# Mutations in an antibody Fv against a bacterial RHS repeat protein

The target is a bacterial RHS repeat protein: MIYTRQRKRTQLPGGYFHLQEERSKTRVSGYGHGDHIKLKDEYGNIWRGSATRNPDNSVAYRFRDGQGRTLTGVSDNVAVTLRDEKGNTWKGVVD

The starting Fv, with heavy (H:) and light (L:) chains each numbered sequentially, is: VH: QVQLVQSGAEVKKPGASVKVSCKASGYTFTNNTMHWVRQAPGQGLEWMGYISPNIAYTKYNEKFKGKATMTSDTSASTAYMELSSLRSDDTAVYYCARYEMSGRALRYWGQGTTVTVSS VL: DIVMTQSPSTLSASVGDRVTITCKASQSIGNWLAWYQQKPGKAPKLLISDATKLQSGVPSRFSGSGSGTEFTLTISSLQPDDFATYFCQQLGSKPFTFGQGTKLEIK

All structures and binding effects described here are computed rather than measured.

## L:N31P

L:Asn31, in CDR-L1, only grazes target Asp56. Compared with the starting Fv, which serves as the working design, the proline mutant is predicted to bind worse. It has no reliable modelled pose. With so little contact to lose, the cost may come from proline restricting the loop backbone.

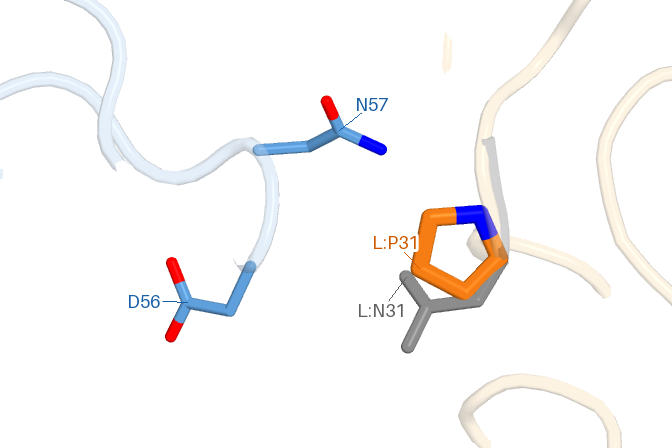
L:N31P is laid onto the earlier pose, with the old side chain gray, the new one orange, and target Asp56 and Asn57 blue. Dashes in these pictures mark polar contacts in a single prediction; the discussion ignores those that don't recur across predictions.

## L:K94S

L:Lys94, in CDR-L3, hydrogen-bonds to the backbone of target Asn77 and Val94. When serine is introduced here, predicted binding declines. The mutant cannot be placed with confidence, but serine is probably too short to reach the backbone groups that lysine engages.

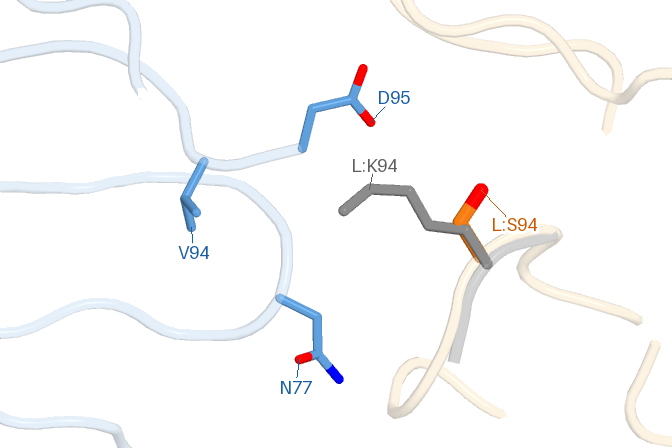
L:K94S is overlaid on the earlier pose beside target Asn77, Val94 and Asp95.

## H:M101D

H:Met101, in CDR-H3, lies against target Val74, Ser75, Asp76 and Ala79. With H:M101D applied, binding is expected to be reduced. No dependable pose emerges. Aspartate would put a negative charge on a partly nonpolar patch beside target Asp76, a likely source of repulsion.

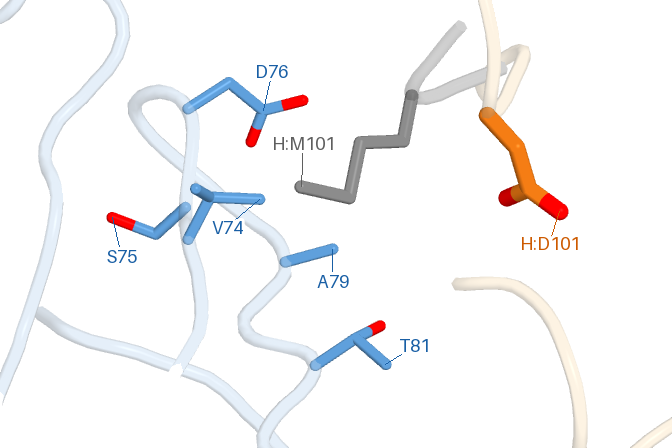
H:M101D is superimposed on the earlier pose near target Val74, Ser75, Asp76 and Ala79.

## H:Y57N

H:Tyr57, in CDR-H2, rests against target His18, Val93 and Asp95 and hydrogen-bonds to that aspartate. In the computational screen, H:Y57N is predicted to weaken binding. The new contacts are uncertain. Asparagine can form hydrogen bonds, but it probably lacks the reach and broad surface to replace the ring.

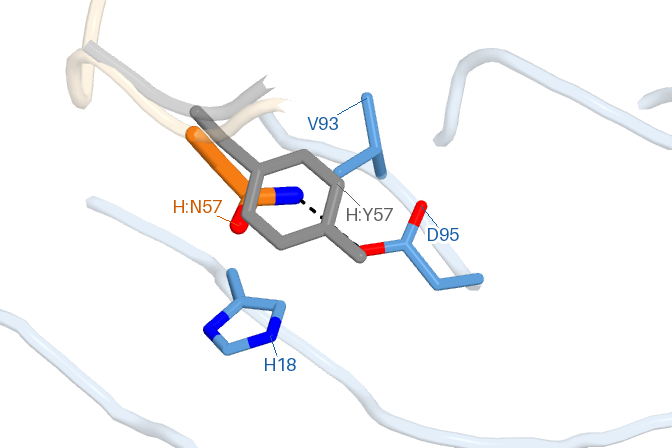
H:Y57N is shown with target His18, Val93 and Asp95.

## H:N31D

H:Asn31, in CDR-H1, makes only glancing contact with target Glu22 and Lys91. The aspartate mutant shows poorer predicted binding and has no trustworthy pose. Because the mutation adds charge with little change in shape, repulsion from target Glu22 may outweigh any attraction to target Lys91.

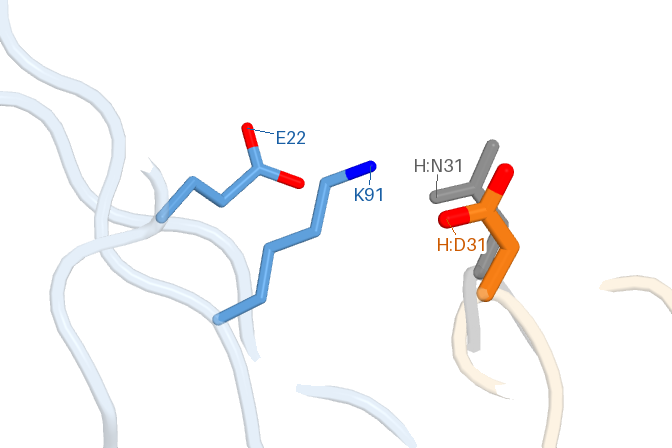
H:N31D appears with target Glu22 and Lys91.

## L:K94F

Here a large aromatic residue replaces L:Lys94, which bonds to the target backbone at Asn77 and Val94. Introduced into the working design, L:K94F produces a predicted loss in binding. Its placement is unresolved. Phenylalanine has no side-chain hydrogen-bond donor, so together with the serine mutant it suggests that this position needs both length and a polar tip.

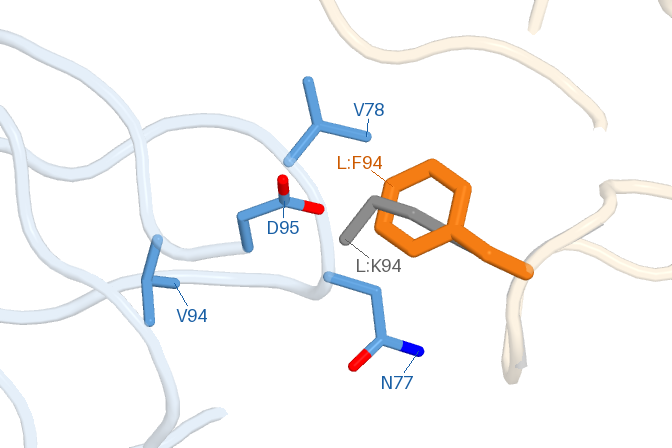
L:K94F is laid onto the earlier pose near target Asn77, Val78 and Val94.

## H:Y50F

H:Tyr50, in CDR-H2, packs against target Val78 and Val93, and phenylalanine removes only its hydroxyl. Compared with the working design, the mutant is predicted to bind far better.

The ring still meets both valines. Elsewhere, H:Asn54 gains a hydrogen bond to the backbone of target Lys91, while H:Lys59 loses its packing against target Asp95 but keeps their salt bridge. A hydroxyl is costly to bury without a partner, so a plain ring plausibly suits this nonpolar surface better and may let the loop settle differently. H:Y50F joins the working design.

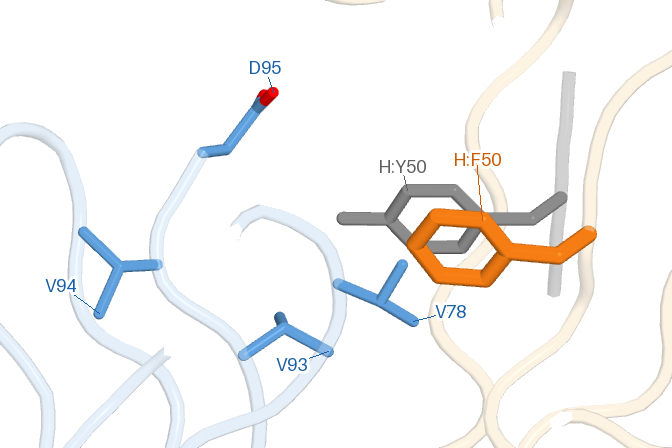
H:Y50F is shown with target Val78, Val93, Val94 and Asp95.

## H:R104Y

In the updated working design, H:Arg104 of CDR-H3 forms a salt bridge with target Asp56. When tyrosine is introduced, predicted binding declines sharply. The modelled complex is too uncertain to read for contacts. A neutral ring cannot reproduce the charge pairing, which probably matters beside this acidic target loop.

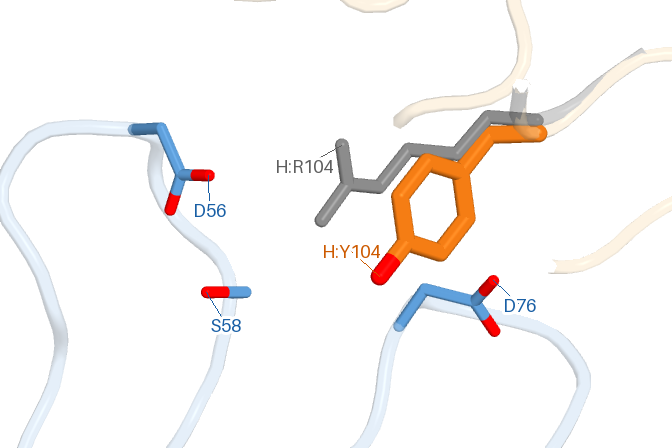
H:R104Y is overlaid on the earlier pose beside target Asp56, Ser58 and Asp76.

## H:M101T

H:Met101 still spans target Val74, Ser75, Asp76 and Ala79. With H:M101T applied, binding is expected to be reduced. Threonine merely brushes target Asp76 and Ala79, and the salt bridge from H:Arg104 to target Asp56 disappears. A short side chain apparently cannot cover this patch, even when it is uncharged.

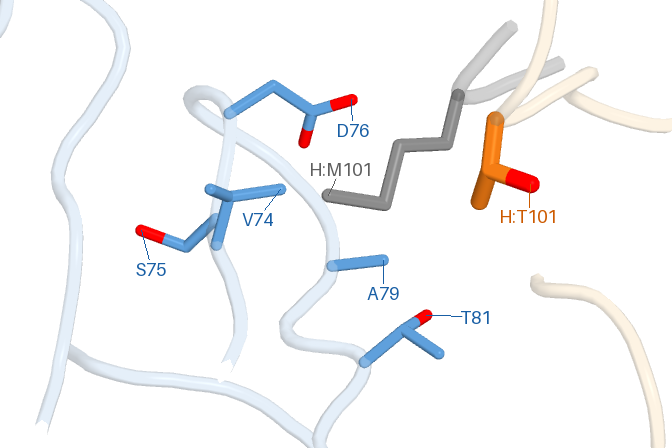
H:M101T appears with target Val74, Ser75, Asp76 and Ala79.

## H:Y57N

Asparagine again replaces H:Tyr57, now with H:Phe50 present. The tyrosine still contacts target His18 and Val93 and hydrogen-bonds to target Asp95. The mutation is predicted to weaken binding greatly, and again no secure pose results. The change at H:50 evidently does not make this second ring dispensable.

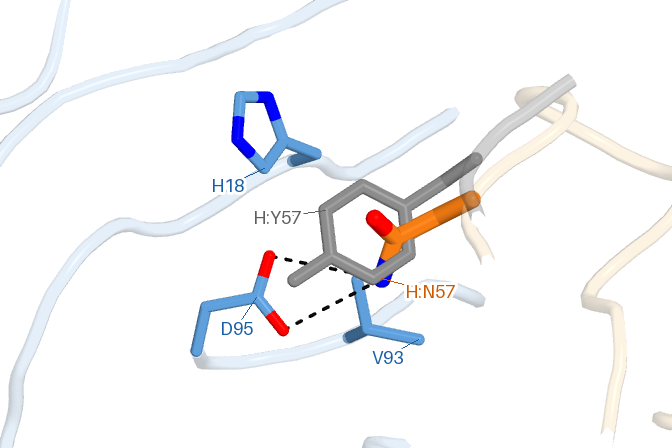
H:Y57N is drawn beside target His18, Val93 and Asp95.

## H:T33I

H:Thr33, in CDR-H1, sits against target Val78. The isoleucine mutant shows poorer computed binding. Isoleucine touches both target Val78 and Ala79, and H:Met101 gains contact with target Thr81, but H:Phe50 loses target Val93. The larger side chain may disturb the fit of the neighboring ring, so added contact need not mean a better interface.

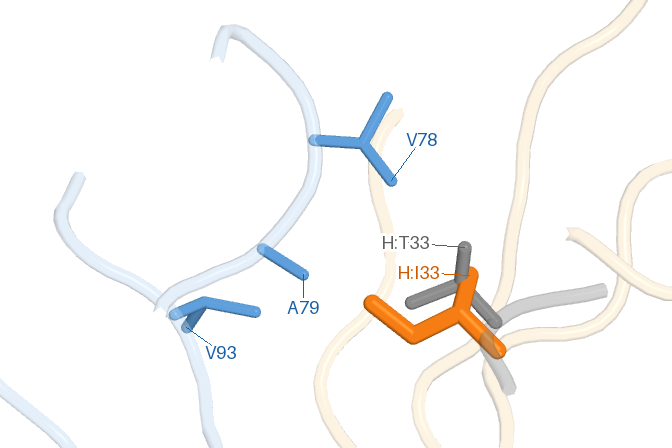
H:T33I is shown with target Val78, Ala79 and Val93.

## H:H35Y

H:His35, in CDR-H1, also contacts target Val78. Introduced into the working design, H:H35Y produces a large predicted loss in binding. The mutant has no convincing pose. Target Val78 is already surrounded by H:Thr33, H:Phe50, H:Tyr99 and L:Phe96, so there is probably little room for a larger ring.

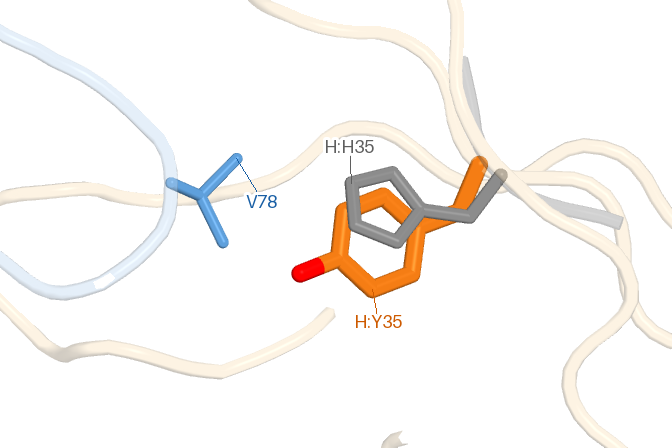
H:H35Y appears beside target Val78.

## H:Y57H

Histidine puts a smaller ring where H:Tyr57 meets target His18, Val93 and Asp95. Compared with the working design, this mutant is predicted to bind worse. It retains contact with target Val93 and the hydrogen bond to Asp95, but no longer packs against His18 or Asp95. H:Lys59 also loses its salt bridge to target Asp95. The penalty is milder than for asparagine in the same background, suggesting that a small ring partly replaces the surface of tyrosine.

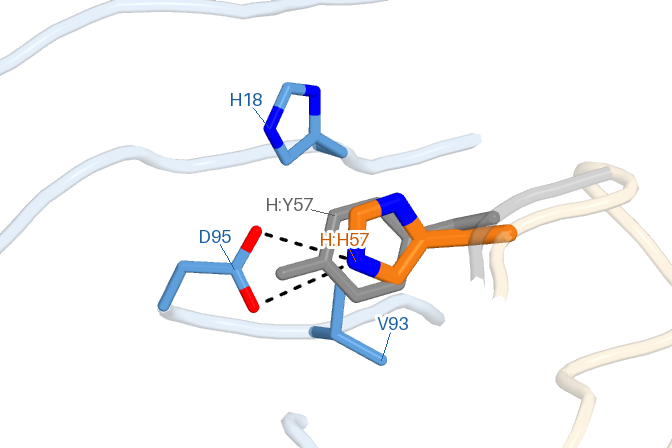
H:Y57H is shown with target His18, Val93 and Asp95.

## L:K94N

In the working design, L:Lys94 hydrogen-bonds to the target backbone at Asn77 alone. When asparagine is introduced, predicted binding falls steeply. Its contacts cannot be assigned reliably. Asparagine offers a donor but is shorter and neutral, so the serine, phenylalanine and asparagine mutants all point toward a need for lysine's long, positively charged side chain.

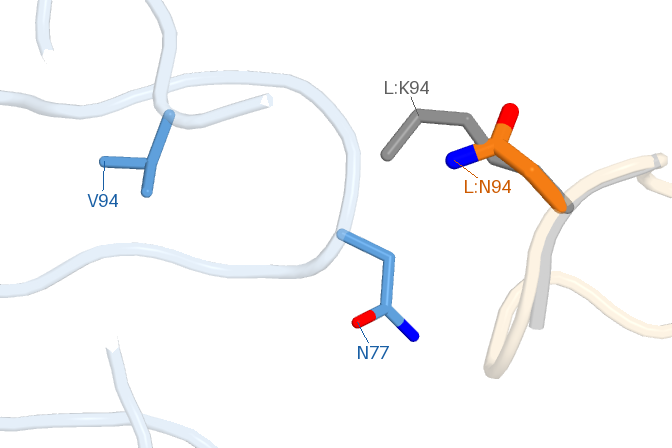
L:K94N is superimposed on the earlier pose near target Asn77 and Val94.

## L:G30Y

L:Gly30, in CDR-L1, has no side chain and scarcely reaches target Asn57. With L:G30Y applied, binding is expected to be greatly enhanced.

The tyrosine lies against target Asp56 and Asn57, and H:Ile55 gains contact with target Val93. In exchange, H:Lys59 loses its salt bridge to target Asp95, H:Met101 leaves target Ala79, and L:Trp32 leaves target Asn57. Covering the target loop with a broad ring seems to outweigh these losses. L:G30Y is carried forward alongside H:Y50F.

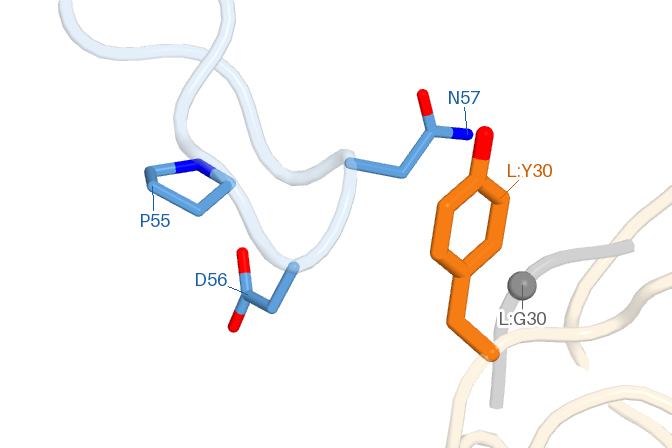
L:G30Y appears with target Pro55, Asp56 and Asn57.

## L:Y30R

Arginine replaces L:Tyr30, which covers target Asp56 and Asn57. In the computational screen, L:Y30R is predicted to weaken binding greatly. No well-defined pose is obtained. Although arginine could in principle pair with target Asp56, that residue already has H:Arg104 as a partner, and the site appears to favor a flat ring over another flexible cation.

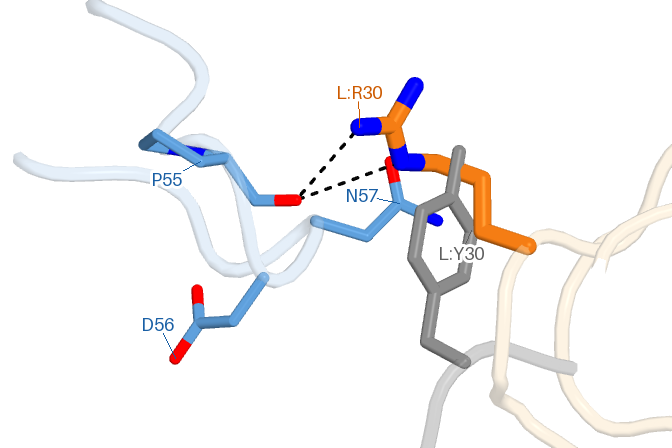
L:Y30R is drawn beside target Pro55, Asp56 and Asn57.

## H:M101D

Aspartate again replaces H:Met101, which now contacts target Val74, Ser75 and Asp76. The mutant shows much poorer predicted binding, and its position on the target is uncertain. As before, lost packing and a like charge near target Asp76 are the probable causes. The working design keeps methionine.

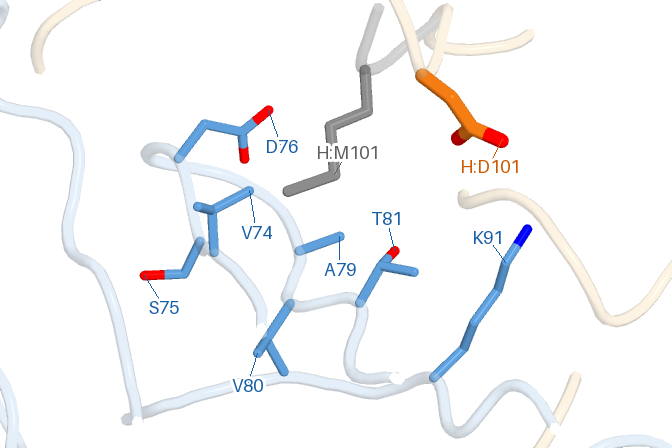
H:M101D is laid onto the earlier pose near target Val74, Ser75 and Asp76.

## The resulting design

The best design in the series is H:Y50F/L:G30Y. It is predicted to bind far better than the starting Fv, and its interface is modelled with confidence.

Its sequence is: VH: QVQLVQSGAEVKKPGASVKVSCKASGYTFTNNTMHWVRQAPGQGLEWMGFISPNIAYTKYNEKFKGKATMTSDTSASTAYMELSSLRSDDTAVYYCARYEMSGRALRYWGQGTTVTVSS VL: DIVMTQSPSTLSASVGDRVTITCKASQSIYNWLAWYQQKPGKAPKLLISDATKLQSGVPSRFSGSGSGTEFTLTISSLQPDDFATYFCQQLGSKPFTFGQGTKLEIK

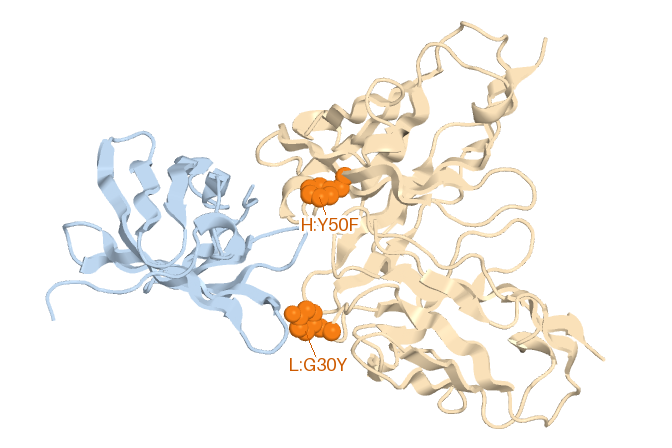
The whole complex shows the target in pale blue and the Fv in pale orange, with the H:Y50F/L:G30Y side chains as orange spheres.

## What the target wants from a binder

The predictions favor a close, largely aromatic enclosure around target Val78, formed by H:Thr33, H:His35, H:Phe50, H:Tyr99 and L:Phe96. Phenylalanine is preferred to tyrosine at H:50. Nearby, target Val93 and Asp95 are best served by the full tyrosine ring at H:57, and target Val74 to Asp76 by the long, nonpolar methionine at H:101.

At the target loop containing Asp56 and Asn57, the predictions favor aromatic cover from L:Tyr30 together with a positive charge from H:Arg104. They also favor lysine at L:94, which reaches the backbone of target Asn77. Other modelled hydrogen bonds include L:Trp32 to the backbone of target Asp56, H:Tyr99 to target Asp76, and H:Asn54 to the backbone of target Lys91, although no mutant tests these three positions.

The changes to avoid, by the same predictions, are extra bulk at H:33 or H:35, shorter side chains at H:57 or H:101, and neutral replacements for H:Arg104 or L:Lys94. Aspartate is disfavored at H:31 and H:101, both near acidic target residues, as are proline at L:31 and arginine at L:30.